A helical surface that mixes exposed hydrocarbon with many carboxylates poses an awkward chemical problem: a binder has to cover the greasy parts without stripping water from charged groups and leaving them unpaired. The surface here belonged to a DUF4259 domain-containing protein from unclassified Bacteroidota, and the binder was a nanobody. All structures and binding effects described here were predicted by computation, not measured.

The target sequence was: MTNSTFSNFESETTATFTEDLIVNGYGLIAIALETIIDDAENADIISCEEALLSSEIIAAATGNPAHDFPGDLLEWMHTHIPQGSAEHANLLEMREKAADAIDNIVTNSELRELWEDTNSFSEWFDAQVALQKRILE

The starting nanobody, numbered sequentially along its chain, was: QVQLQESGGGLVQPGGSLRLSCAASGDISSIRAMGWYRQSPGKQRELVATITRGGTTFHVYSVKGRFTISRENAKNAWYLQMNSLKPEDTGVYYCHAVLRGYIQSWGQGTQVTVSS

Backbone model:
Amino acid sequence: MTNSTFSNFESETTATFTEDLIVNGYGLIAIALETIIDDAENADIISCEEALLSSEIIAAATGNPAHDFPGDLLEWMHTHIPQGSAEHANLLEMREKAADAIDNIVTNSELRELWEDTNSFSEWFDAQVALQKRILE
Amino acid sequence: QVQLQESGGGLVQPGGSLRLSCAASGDISSIRAMGWYRQSPGKQRELVATITRGGTTFHVYSVKGRFTISRENAKNAWYLQMNSLKPEDTGVYYCHAVLRGYIQSWGQGTQVTVSS
Repeated sequence: MTNSTFSNFESETTATFTEDLIVNGYGLIAIALETIIDDAENADIISCEEALLSSEIIAAATGNPAHDFPGDLLEWMHTHIPQGSAEHANLLEMREKAADAIDNIVTNSELRELWEDTNSFSEWFDAQVALQKRILE
Repeated sequence: QVQLQESGGGLVQPGGSLRLSCAASGDISSIRAMGWYRQSPGKQRELVATITRGGTTFHVYSVKGRFTISRENAKNAWYLQMNSLKPEDTGVYYCHAVLRGYIQSWGQGTQVTVSS
């Protein structure tokens, strides 16, 4: 039984992006996804990681958080994106963009190229497919 | 650093239109994205719309179909076209820039008042 579980939250980008959400607000989630929609092929690795982290937050907003979703990010969401708020509804409106960003990242991106050169490519790829399903279900 | 200056606010009747402008100066090449936010009396500042350097946009649900964010590259200017204005759109509207390195810049705000 394989038990090597990839997590989008293990990159150093997680801490930096969380700090940025505190400072700039949840509009950064829209910006992260839009950046990939503009041009995933030429986006740097950090931009791709920000879009995947943004997608994880949207999955959590739909009620489907990753089991390893960081507690400090959950607290930020409870404070700034509470259920029933306009902010929460606006995150749900981003679900289609998040799914598109994931498709673009897994199809053709610098982040995909990075993972293709590792023995963990299949785990990374499957994690992103599962993430997309969690956003859309 | 980037400096932002909003203009175009004012008093308008329900159903009317306004166009807000945001002019940017300074290190323009460092801008990753721009946004419009608004703040009603007694409430926290809320997102209205975003646009990236590449032109992809997002509009919050309460303004979708009525407001349009846009940019004019030649003028280093960003706009918010506001149509079908409602009293609940009343507030101070802020231009917001997100820069590389996650530095942000805010304008000083322009008042929009929608009242009979």

In the starting model, the binder's CDR2 lay against target Glu34 and Asp38, while its CDR1 and CDR3 reached target Ile31 and Glu50. Each design was made from the running best and compared with it.

Mutating binder phenylalanine 58 to valine greatly destabilized the predicted complex. The CDR2 phenylalanine had rested against target Ala30, Asn90 and Met94, with a backbone hydrogen bond to Glu34. The variant could not be placed reliably, so I can only infer that a short, branched side chain failed to cover that patch.

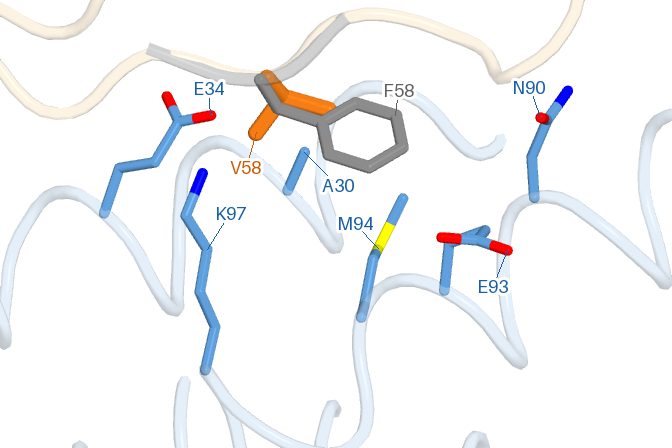
Phenylalanine 58 to valine, laid onto the earlier pose near target Ala30, Asn90 and Met94, with the old side chain gray, the new one orange and target residues blue. Only one of the repeated predictions is pictured each time, with dashes for its possible hydrogen bonds; some don't hold up in repeat predictions, and the text doesn't count them.

With threonine 52 changed to lysine, the modelled complex weakened sharply. This CDR2 threonine had touched target Glu34 and hydrogen-bonded to Asp38. Lysine looks complementary to those acids, but no dependable arrangement emerged, perhaps because its long chain could not fit where a compact hydroxyl had sat.

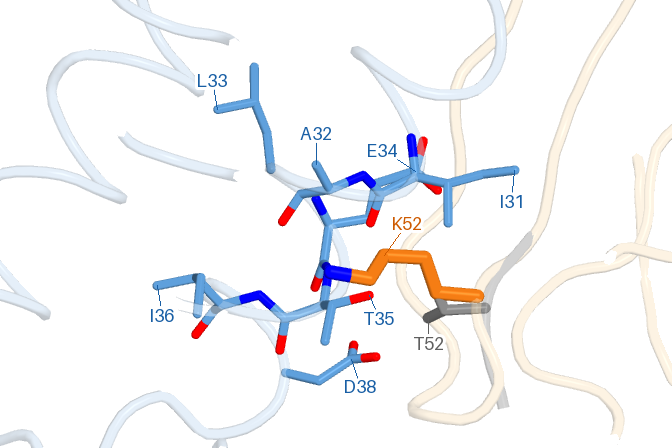
Threonine 52 to lysine, laid onto the earlier pose near target Ile31, Glu34 and Asp38.

The phenylalanine 58 to serine design was predicted to perform far worse than the running best. Its position on the target was uncertain, but a small polar group would presumably leave bare the surface of target Ala30 and Met94 that the ring had covered.

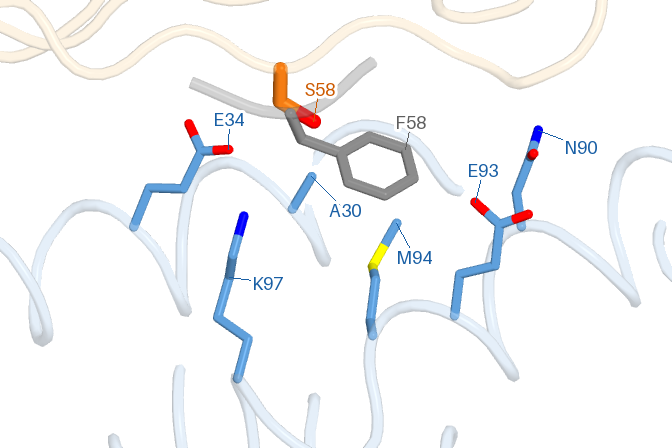
Phenylalanine 58 to serine, with target Ala30, Glu34, Asn90 and Met94.

For glycine 55 to serine, predicted affinity stayed about level with the running best. Both residues, in CDR2, only grazed target Asp38, so the added side chain apparently had little to gain or disturb. The starting design was retained.

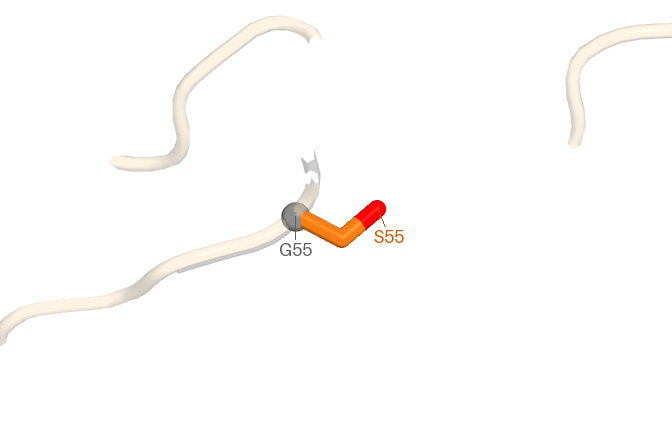
Glycine 55 to serine, with no target residue near enough to be drawn.

As for threonine 56 to serine, the nanobody ended up binding far better in the prediction, and this became the running best. Serine kept the CDR2 threonine's contact with target Glu34 and its backbone and side-chain hydrogen bonds to Asp38. Contact with target Ile37 disappeared, as did packing between binder Tyr102 and target Glu50. Those losses do not explain the gain, though shedding a methyl group may have let the loop sit more comfortably.

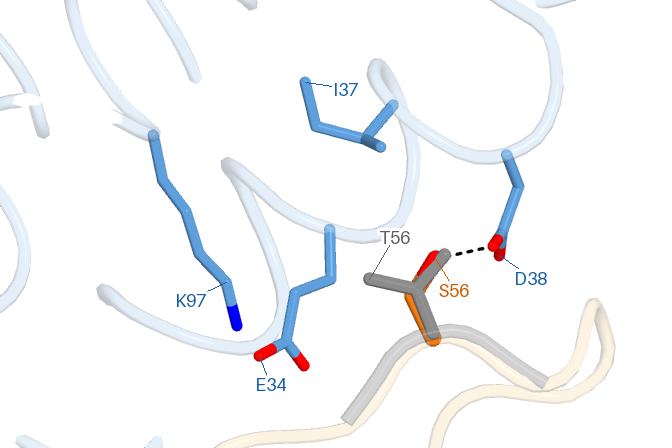
Threonine 56 to serine, with target Glu34, Ile37, Asp38 and Lys97.

The next design changed serine 56 to arginine, and computed binding declined steeply. No trustworthy pose was found. Probably the bulky side chain could not reproduce serine's close hydrogen bonding to target Asp38, despite its favorable charge.

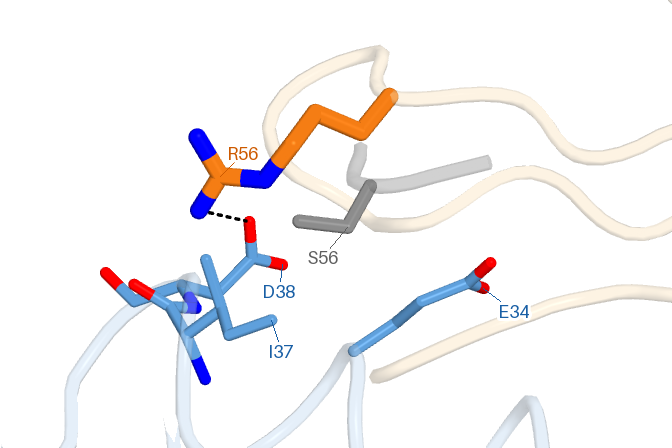
Serine 56 to arginine, with target Glu34, Ile37 and Asp38.

Mutating phenylalanine 58 to tyrosine strongly destabilized the modelled complex. In the running best, the ring lay against target Ala30 and Met94, whereas the variant had no reliable placement. Since tyrosine adds only a hydroxyl, the site may lack either room or a partner for that group.

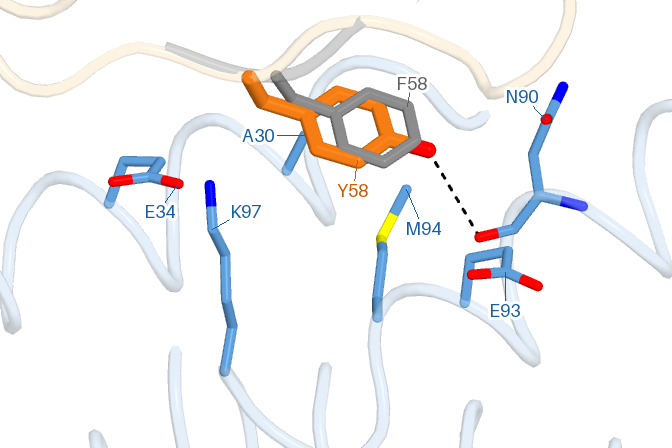
Phenylalanine 58 to tyrosine, with target Ala30, Asn90, Glu93 and Met94.

On changing phenylalanine 58 to histidine, the predicted complex became much weaker. The model left the binding geometry unresolved. Histidine is flat and aromatic, but also smaller and more polar, which likely made it a poor cover for target Ala30 and Met94.

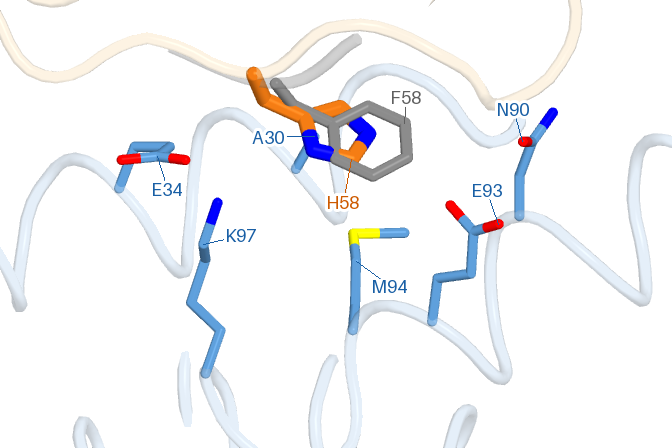
Phenylalanine 58 to histidine, with target Ala30, Glu34 and Met94.

The serine 56 to glutamine design performed far worse than the running best in the calculation. Glutamine lay against target Glu34, Ile37 and Asp38 but made neither of serine's hydrogen bonds to Asp38. Binder Tyr102 also traded target Asp20 for Glu50. Broader contact seems to have been no substitute for well-placed hydrogen bonds.

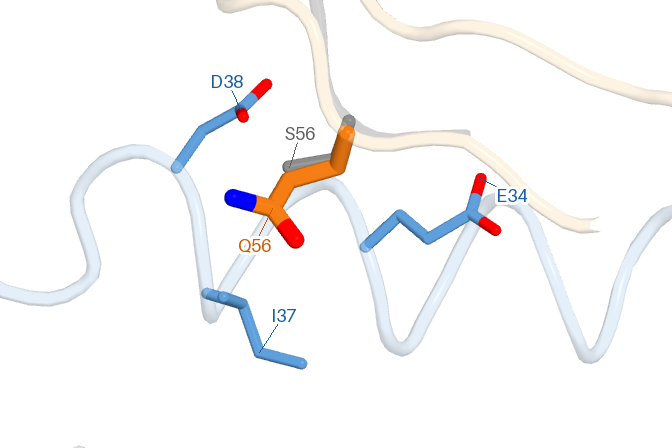
Serine 56 to glutamine, with target Glu34, Ile37 and Asp38.

For phenylalanine 58 to asparagine, expected affinity fell far below the running best. There was no credible pose to inspect. An amide is costly to bury against target Ala30 and Met94, and the substitutions here together suggested a need for both the shape and the nonpolar character of phenylalanine.

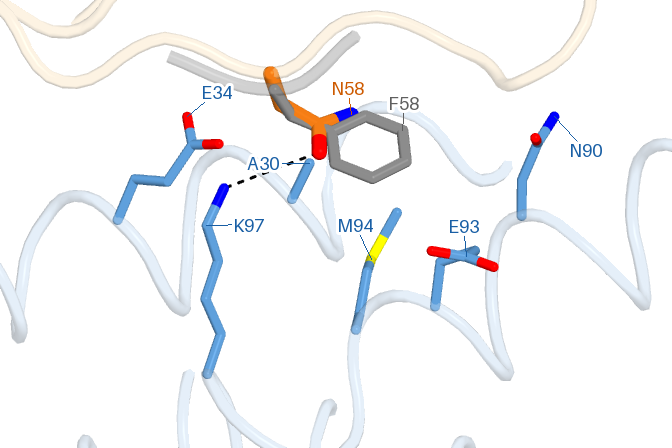
Phenylalanine 58 to asparagine, with target Ala30, Asn90 and Met94.

As for glycine 54 to arginine, the nanobody was predicted to bind far worse. This CDR2 glycine had made a backbone hydrogen bond to target Asp38. Arginine leaned on Asp38 and formed a salt bridge with target Asp39, but the backbone bond vanished, along with that from binder Ser56 to Asp38. The new ion pair apparently could not pay for the disturbed loop.

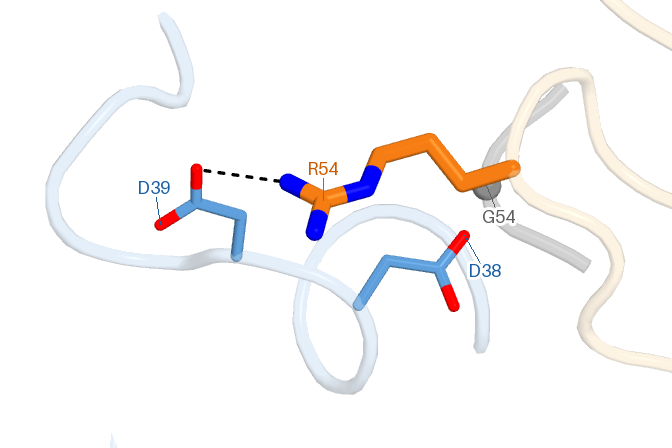
Glycine 54 to arginine, with target Asp38 and Asp39.

In CDR3, glycine 101 was changed to leucine, and the outcome was a large decline in computed binding. Neither residue made lasting contact with the target. Elsewhere, binder Arg32 gained a hydrogen bond to target Ser47, and binder Glu46 came near the like charge of target Glu87. That repulsion or a change in loop shape might have contributed, but the contacts do not settle it.

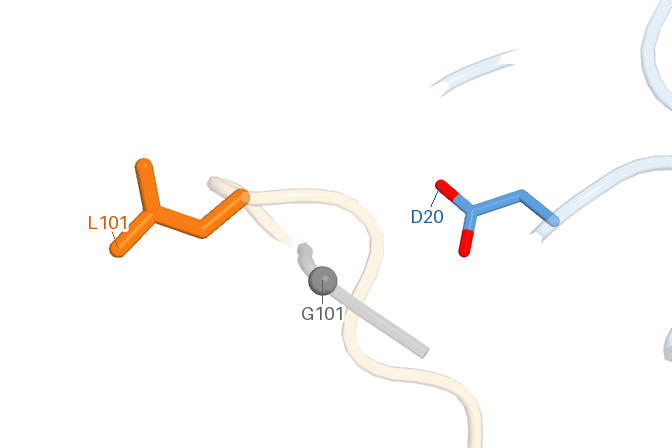
Glycine 101 to leucine, with target Asp20.

Mutating alanine 33 to glycine stabilized the predicted complex, and the change was carried forward alongside Ser56. The CDR1 alanine had pressed against target Ile31, which glycine only brushed. Meanwhile, binder Arg32 gained a salt bridge to target Asp20, and binder Tyr102 gained contact with target Thr16. Removing the methyl may have freed the neighboring arginine to reach another acid.

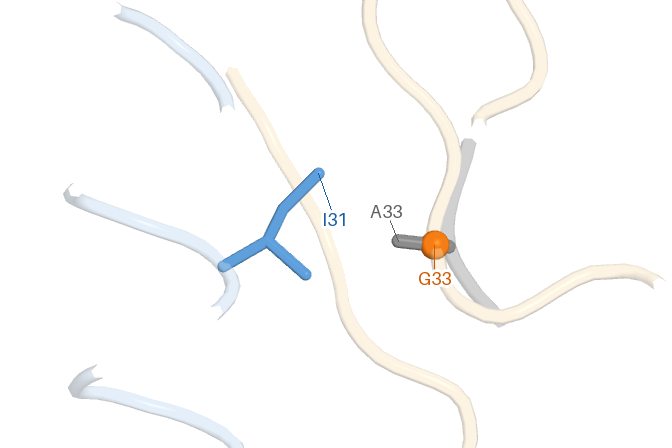
Alanine 33 to glycine, with target Ile31.

With glycine 54 changed to alanine, the modelled complex weakened greatly. Alanine touched target Asp38, but the backbone hydrogen bonds to it from binder positions 54 and 56 were lost, as were those linking binder Thr50 and Phe58 to target Glu34. New contacts with target Gly27 and a salt bridge from binder Lys64 to target Glu93 did not compensate. As both alanine and arginine disrupted the bonding to Asp38, this turn probably needed glycine's small size or backbone freedom.

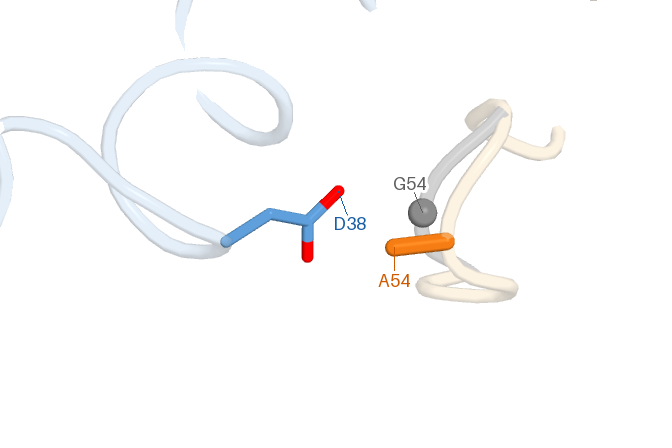
Glycine 54 to alanine, with target Asp38.

The tyrosine 102 to arginine design was predicted to perform worse than the running best. The CDR3 ring had covered target Thr16 and Asp20, whereas arginine formed a salt bridge with target Glu19. Other contacts appeared, including a bridge from binder Arg100 to target Asp44. However, binder Arg32 lost its bridge to target Asp20, and CDR2 lost hydrogen bonds from Thr50 to target Glu34 and from the Ser56 backbone to target Asp38. The new pairings seem to have cost more than they returned.

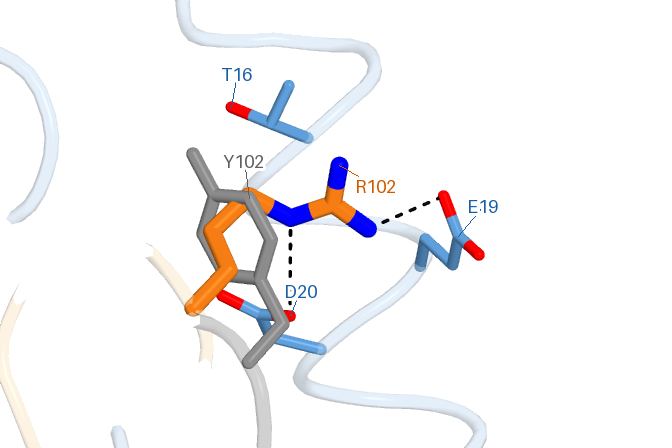
Tyrosine 102 to arginine, with target Thr16, Glu19 and Asp20.

For threonine 52 to serine, predicted affinity improved on the running best, and the mutation was kept. Serine gave up contact with target Ile31, preserved the contact with Glu34 and the hydrogen bond to Asp38, and added a backbone hydrogen bond to Glu34. Binder Thr50 also reached target Ala30. Unlike lysine, serine retained the hydroxyl with less bulk, plausibly letting CDR2 settle closer to the helix.

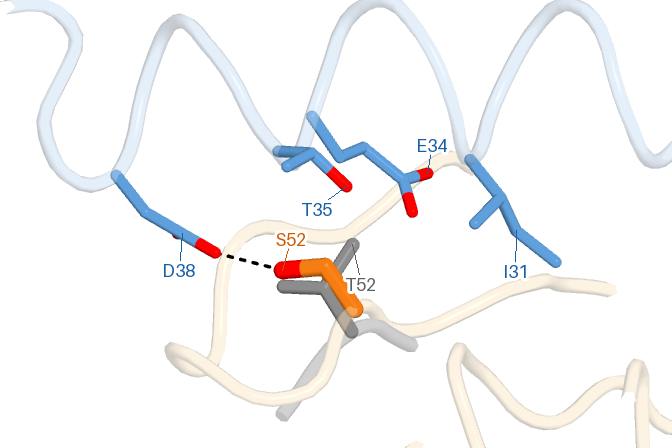
Threonine 52 to serine, with target Ile31, Glu34, Thr35 and Asp38.

The best design overall combined alanine 33 to glycine, threonine 52 to serine and threonine 56 to serine. It was predicted to bind far better than the start, with a confidently modelled interface.

Its sequence was: QVQLQESGGGLVQPGGSLRLSCAASGDISSIRGMGWYRQSPGKQRELVATISRGGSTFHVYSVKGRFTISRENAKNAWYLQMNSLKPEDTGVYYCHAVLRGYIQSWGQGTQVTVSS

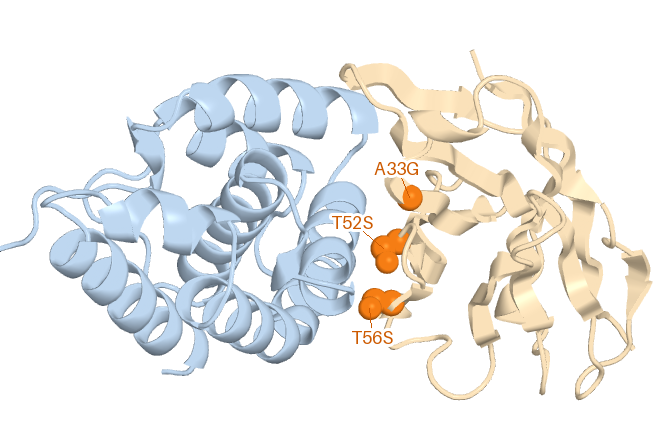
The whole final complex, with the target pale blue, the binder pale orange and side chains that differ from the start as orange spheres.

Above all, the predictions favored a compact CDR2 that hydrogen-bonded to target Glu34 and Asp38, using threonine at binder position 50, serines at 52 and 56, and glycine at 54. Beside it, they favored phenylalanine at 58 over target Ala30, Asn90 and Met94, where every replacement tried, even tyrosine, did far worse. In the other binder loops, they preferred glycine at 33 and 101 and tyrosine at 102, with Arg32 pairing with target Asp20 and Glu50. They argued against adding bulk at 52, 54 or 56, and against introducing lysine or arginine simply because the surface is acidic. In these models, the acids facing CDR2 were best met by small hydroxyl side chains and closely approaching backbone.